Designing a nanobody against a BglG antiterminator

How does a binder hold a patch of helices and loops where greasy side chains sit among polar backbone groups and scattered charges? Covering nonpolar surface is favorable, but polar groups stripped of water need new partners. That is the problem posed by this site on the BglG transcriptional antiterminator from Catenulispora, whose sequence here may represent a single domain. All structures and outcomes below are computational predictions, not laboratory measurements.

Target: MPDTATWSNRLGSDHSEALANLVAGLTDHASAHRLGVSERTVQRRIRELMDWSSSANRMQLGHRAALAAVGDLSCLPLPRRRLPELPAGHTPDEAAMHLLRLLLADAAADRTLNMSASSIERRIRELMKLAGARSRAQLGWRATWWGWL

Starting nanobody: QVQLVESGGGSVQAGGSLRLSCAASGKISDFKTMGWFRQAPGKEREGVAALLVRSGYSYYADSVKGRFTVSLDNAKNTVYLQMNSLKPEDTALYYCAAYDQVLRLRDLVSAPGYWGQGTQVTVSA

Here is the predicted structure of the unmutated complex.
Amino acid sequence: MPDTATWSNRLGSDHSEALANLVAGLTDHASAHRLGVSERTVQRRIRELMDWSSSANRMQLGHRAALAAVGDLSCLPLPRRRLPELPAGHTPDEAAMHLLRLLLADAAADRTLNMSASSIERRIRELMKLAGARSRAQLGWRATWWGWL
Amino acid sequence: QVQLVESGGGSVQAGGSLRLSCAASGKISDFKTMGWFRQAPGKEREGVAALLVRSGYSYYADSVKGRFTVSLDNAKNTVYLQMNSLKPEDTALYYCAAYDQVLRLRDLVSAPGYWGQGTQVTVSA
């Protein structure tokens, strides 16, 4: 719902930098190295961001960060980013779009789709490859900017 | 090729309400952003409100937040702009627009898209 503006009131430079690294696809380790802090500190900042945004997982956090950026909210002082060009002819099919929505909703995709856990993981890897995403947060960020979500 | 037709404009006293409608000839679900921008005489065009079609997420210019609401009725293939607590500063020609990409509000006026002829809203003091 419309809680995007509420979580934005808590963002300072530390959380904004952690969020920027996350949606850029950095691992927590790489982000910690870039920021000069411990990996535990990066993980804590991300957990706080998820709590503030009411995100159940990192994909939701990436999605909600993109929505905030689209809304031109000053509450997200993220560095301006160029979206990668979408590969020609590469858009999710109906099944991939359904999986995206299930992942975003934090739903049990294996039960919903009658698929094994390993089959779901393979499809997630295919989605991530299609999006050029290195993490679930980056998947949510890119999918939102490309209008898949 | 898509045609957009705005309606619902008119004259109202300050504090009044109007609801603008935007009927589309093609499926609105084929677009990624539906939006409204306006132009007052002698002023630059400005984005007012927009909606991401897939998620239903709506967003607004600071000048209209809390007063305007954009919505989509998929069954009627129509986008609405509910305008409450109208001010003389809201007087403008209002355009409905459709875009094949996700856009920030400030980008609506310059991005490639489809828009109609506009509907006039006049708010008297």

Numbering runs sequentially along each chain, without an antibody scheme. Each mutant is made from the current lead, initially the starting nanobody, and compared with it.

What does Lys32Arg do in CDR1? Result: The edit is expected to hurt. Like lysine, arginine hydrogen-bonds to the backbone of target Trp146 and lies against Gly147, but it no longer packs against the tryptophan. Its broader tip may fit less well, and lysine stays.

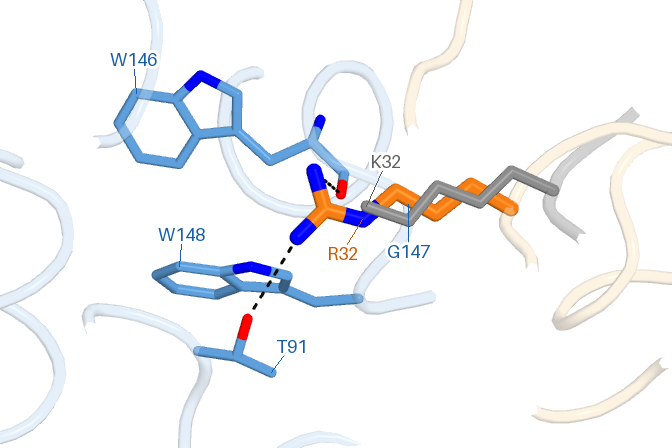
Lys32Arg near target Trp146 and Gly147, with the old side chain gray, the new one orange and target residues blue, as in all close-ups. Only one of the repeated predictions is pictured each time, with dashes for its possible hydrogen bonds; only those that persist from model to model count as bonds in the text.

How does Arg54Asn fare in CDR2? Result: It is predicted to be neutral and is not kept. Asparagine removes a positive charge near target Arg101, hydrogen-bonds to the backbone of Gly147 and retains contact with Leu149. These apparent advantages bring no net gain, for reasons the contacts leave unclear.

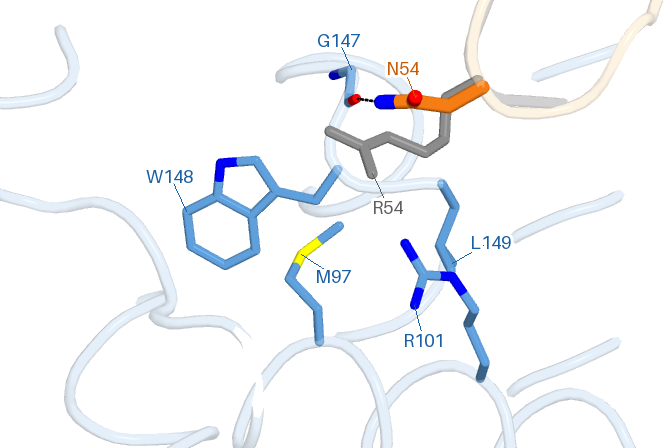
Arg54Asn with target Arg101, Gly147 and Leu149.

What follows from Arg106Ser in CDR3? Result: The modelled interaction is about as strong as before. Arginine forms a salt bridge with target Asp72, whereas serine only grazes that residue. The charge pair therefore seems dispensable, although the current lead keeps arginine.

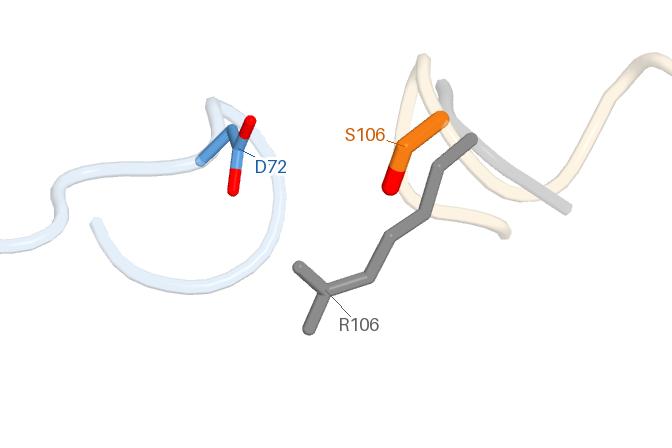
Arg106Ser beside target Asp72.

What about Arg104Gln, also in CDR3? Result: The modelled interface improves, and this mutant becomes the current lead. Arginine rests against target Val70. Glutamine keeps that contact, adds Leu73 and hydrogen-bonds to the backbone of Ala69, while the binder's Arg106 loses its salt bridge. A neutral amide plausibly suits this spot because it can pair with backbone without bringing a charge against nonpolar side chains.

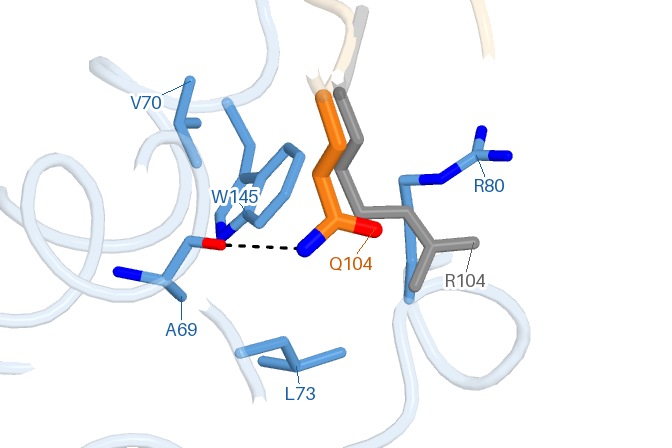
Arg104Gln among target Ala69, Val70 and Leu73.

How does Ser55Asn affect CDR2? Result: The edit is predicted to be beneficial and joins Arg104Gln in the current lead. Serine only brushes target Leu67 and Leu149. Asparagine settles against Leu149 and hydrogen-bonds to its backbone, probably thanks to its longer reach. The gain comes despite the binder's Leu52 losing contact with target Val70.

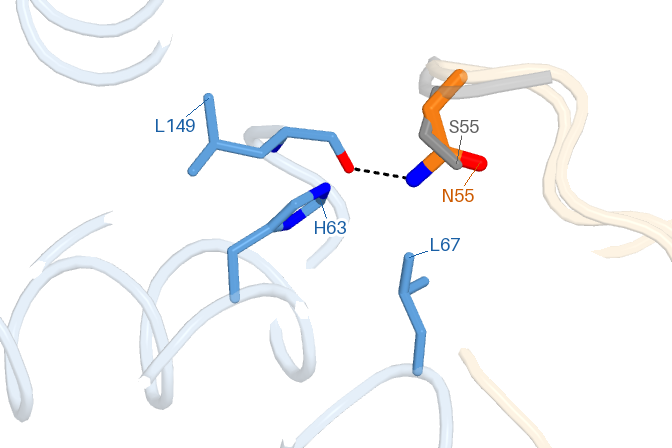
Ser55Asn near target His63, Leu67 and Leu149.

What happens with Tyr57Arg in CDR2? Result: It is predicted to be highly deleterious and is discarded. Tyrosine lies against target Leu67 and hydrogen-bonds to its backbone. With arginine, no reliable binding arrangement emerges, so new contacts cannot be described. A flexible, charged chain may be a poor substitute for a ring on this leucine.

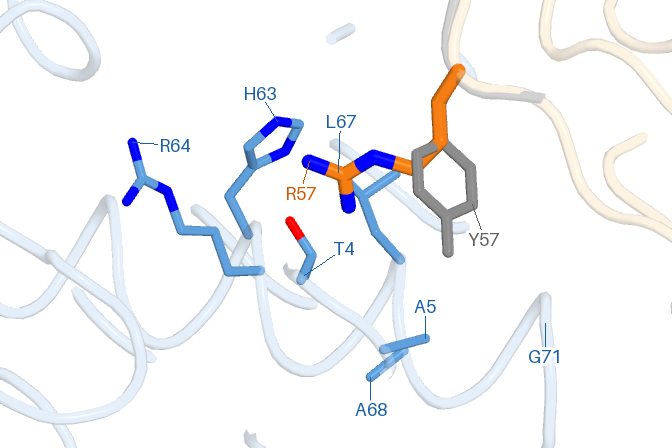
Tyr57Arg overlaid on the earlier design's pose, near target Thr4, Arg64 and Leu67.

What is the effect of Tyr59Trp in CDR2? Result: The modelled interaction gets much weaker, so tyrosine stays. Both rings contact target Val70 and Gly71, but the surroundings change. The binder's Val102 and Gln104 lose their packing on Val70, and its Lys32 trades the hydrogen bond to target Trp146 for contact with Gly147. Binder Leu105 gains a backbone hydrogen bond to Val70. The larger ring may be unsettling the rest of the interface.

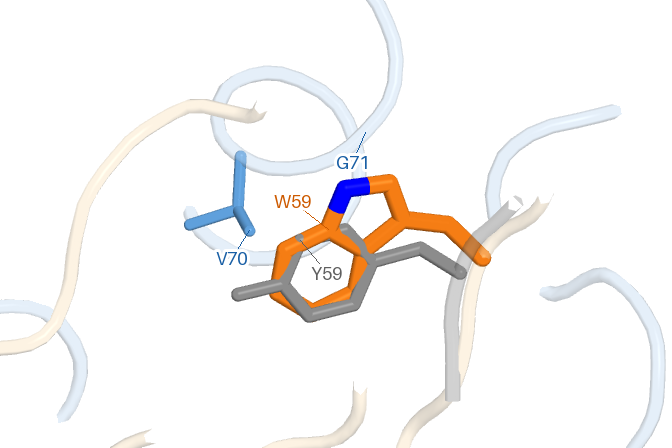
Tyr59Trp beside target Val70 and Gly71.

How does Tyr57Asn perform? Result: This edit is expected to hurt badly and is dropped. Tyrosine's packing and hydrogen bond at target Leu67 give way to a complex too uncertain to interpret. Since a neutral amide fares poorly just as arginine does, charge alone is unlikely to explain the losses here.

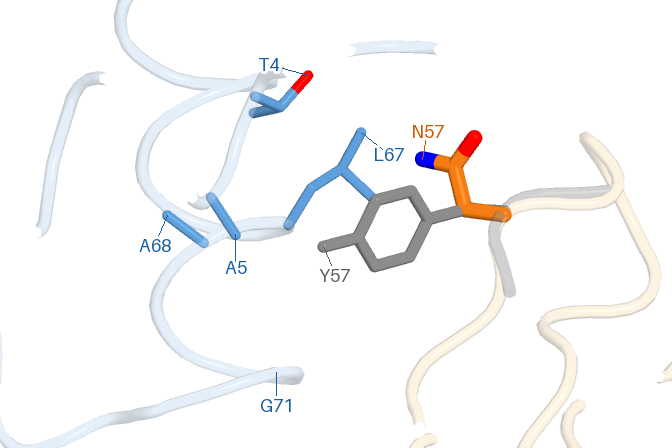
Tyr57Asn overlaid on the earlier design's pose, near target Thr4, Leu67 and Ala68.

And Tyr57His? Result: It is predicted to be harmless but offers no gain, so tyrosine remains. Histidine preserves both the packing on target Leu67 and the hydrogen bond to its backbone, although binder Val102 loses contact with target Val70. Together, the substitutions at position 57 suggest a need for a flat aromatic ring with a polar group.

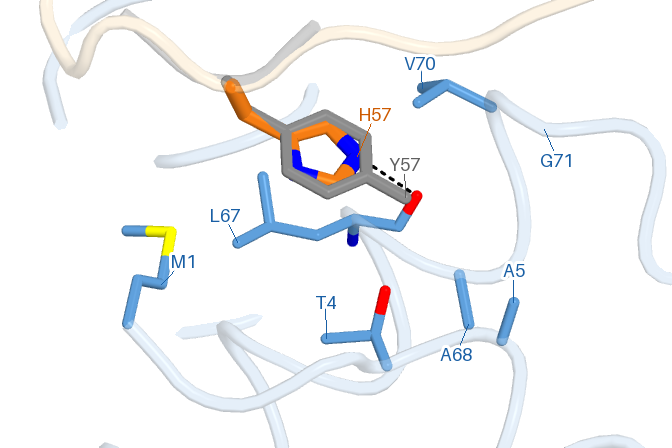
Tyr57His near target Thr4, Leu67 and Val70.

What does Leu105Phe do in CDR3? Result: The edit is expected to help and is carried forward with Ser55Asn/Arg104Gln. Leucine makes no lasting target contact, whereas the backbone of phenylalanine hydrogen-bonds to that of target Val70. Binder Arg54 gains contact with target Gly147, and the hydrogen bond to target Leu67 passes from binder Tyr57 to Tyr59. Meanwhile, binder Lys32 loses its bond to target Trp146, and binder Val102 its packing on Val70. The new ring shows no packing on the target, so it may act by shaping the loop.

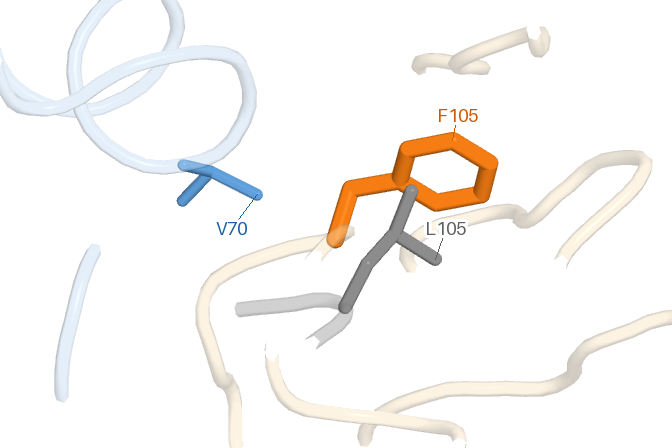
Leu105Phe beside target Val70.

How does Arg106Lys fare? Result: The predicted effect is neutral, and the edit is not adopted. In the current lead, arginine again forms a salt bridge with target Asp72. Lysine keeps the charge but finds no stable partner, while binder Lys32 picks up contact with target Gly147. As with serine, losing the bridge appears to cost little.

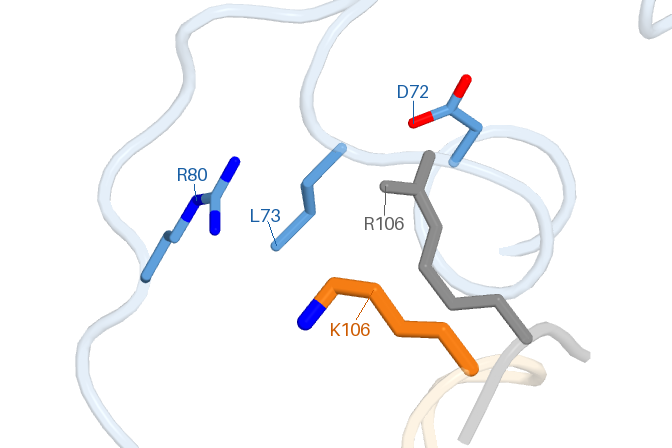
Arg106Lys near target Asp72, Leu73 and Arg80.

What comes of Gly56Arg in CDR2? Result: The modelled interface holds about level, and glycine stays. Neither residue makes lasting contact with the target, though binder Arg54 loses its packing on target Gly147. The added side chain probably sits in solvent.

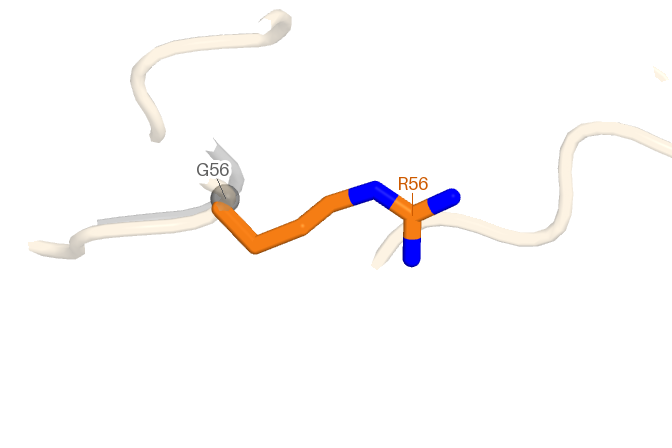
Gly56Arg, with no target residue close enough to be drawn.

What about Arg106Phe? Result: The modelled interface deteriorates sharply, and the edit is rejected. Phenylalanine gives up the salt bridge to target Asp72 and makes no stable contact in return. Binder Arg54 lets go of target Gly147, and the hydrogen bond to target Leu67 reverts from binder Tyr59 to Tyr57. Serine and lysine also lack the bridge, so the likelier problem is a bulky, nonpolar ring in a charged neighborhood.

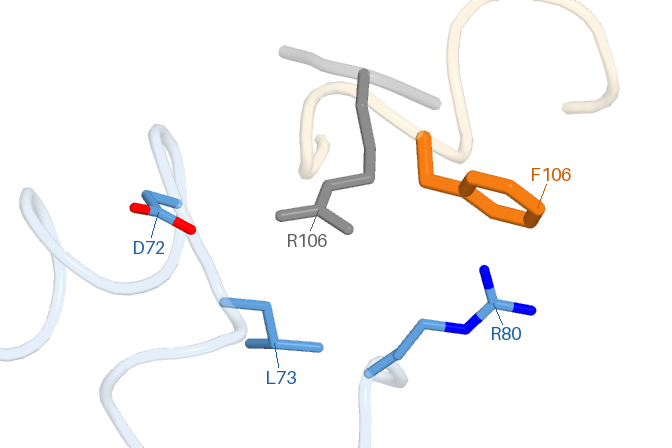
Arg106Phe near target Asp72, Leu73 and Arg80.

How does Ser58Arg affect CDR2? Result: It is predicted to be harmless, with no advantage, and is left out. Serine has no lasting target contact, while arginine reaches target Met1. Binder Lys32 also gains the contact with target Gly147 that binder Arg54 loses. Touching a chain end, which is often mobile, may be worth little.

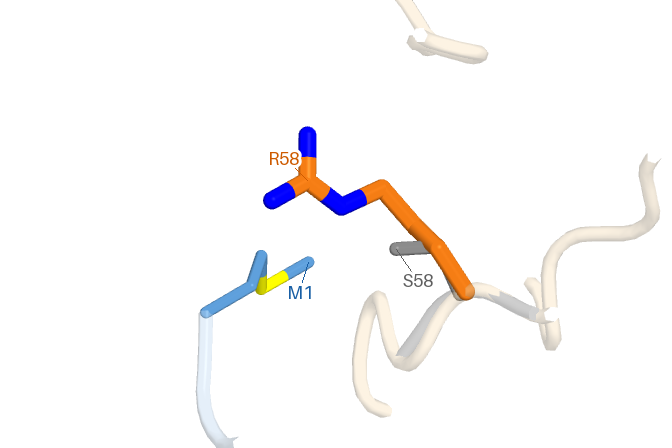
Ser58Arg beside target Met1.

What follows from Gly56Val? Result: The modelled interaction is essentially unchanged, so the current lead stands. Valine, like glycine, does not engage the target. Elsewhere, binder Arg106 comes near the similarly charged target Arg80, with no evident net penalty. Position 56 seems to tolerate both charged and branched side chains.

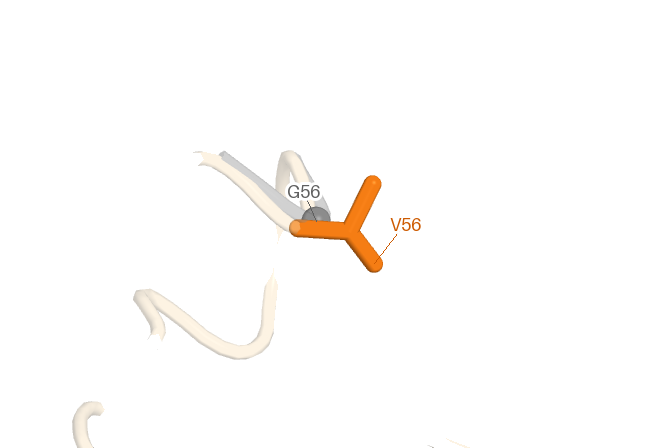
Gly56Val, with no target residue near enough to be shown.

What does Val102Ser do in CDR3? Result: It is predicted to be very harmful, and valine is retained. Valine packs against target Trp145. Serine still touches that residue and adds a hydrogen bond to its backbone, while binder Lys32 gains contact with target Gly147. The new bond probably cannot make up for the nonpolar surface that valine offers the tryptophan.

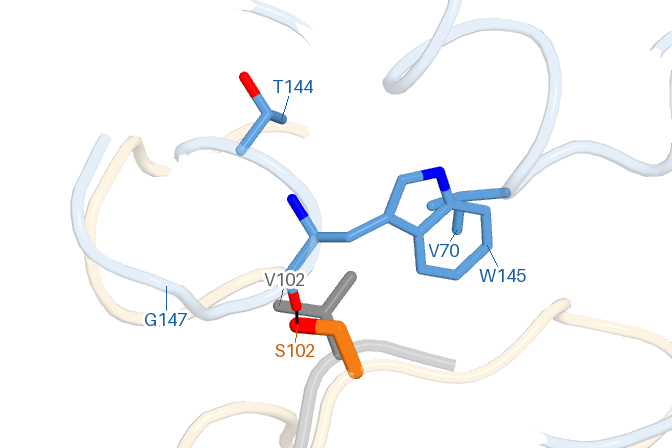
Val102Ser near target Val70, Thr144 and Trp145.

The best design overall carries Ser55Asn/Arg104Gln/Leu105Phe. Its predicted binding is much stronger than that of the starting nanobody, and its interface is modelled with confidence.

Final nanobody: QVQLVESGGGSVQAGGSLRLSCAASGKISDFKTMGWFRQAPGKEREGVAALLVRNGYSYYADSVKGRFTVSLDNAKNTVYLQMNSLKPEDTALYYCAAYDQVLQFRDLVSAPGYWGQGTQVTVSA

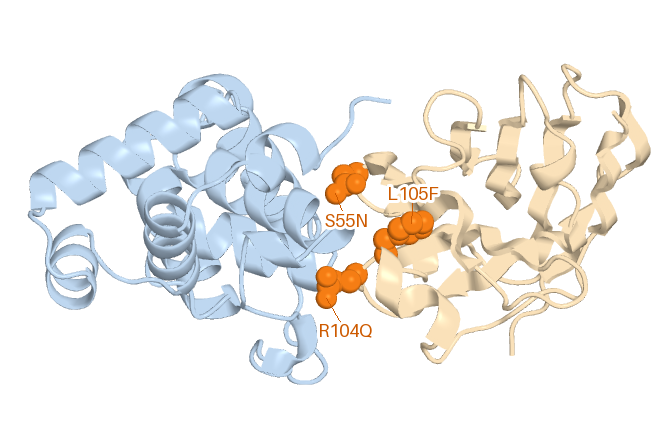
The whole final complex, with the target pale blue, the binder pale orange and side chains that differ from the start as orange spheres.

For this target, the predictions favor nonpolar packing combined with hydrogen bonds to the target's backbone. In CDR2, binder position 57 appears to need a polar aromatic ring, tyrosine or histidine. In the final model, Tyr57 covers target Thr4 and Leu67 and bonds to the Thr4 backbone, while binder Tyr59 spans target Leu67, Val70 and Gly71. Asparagine at 55 engages target Leu149. Binder Arg54 lies along target Met97 and Gly147 to Leu149, though asparagine serves about as well in the starting design.

In CDR3, the predictions favor nonpolar valine at 102 against target Trp145, neutral glutamine at 104 by target Ala69 and Leu73, and phenylalanine at 105, whose backbone pairs with target Val70. Position 106 accepts the polar side chains tried, with or without a salt bridge, and the edits at 56 and 58 make little difference. The predictions advise against arginine at 32 and, much more strongly, against arginine or asparagine at 57, tryptophan at 59, serine at 102 and phenylalanine at 106.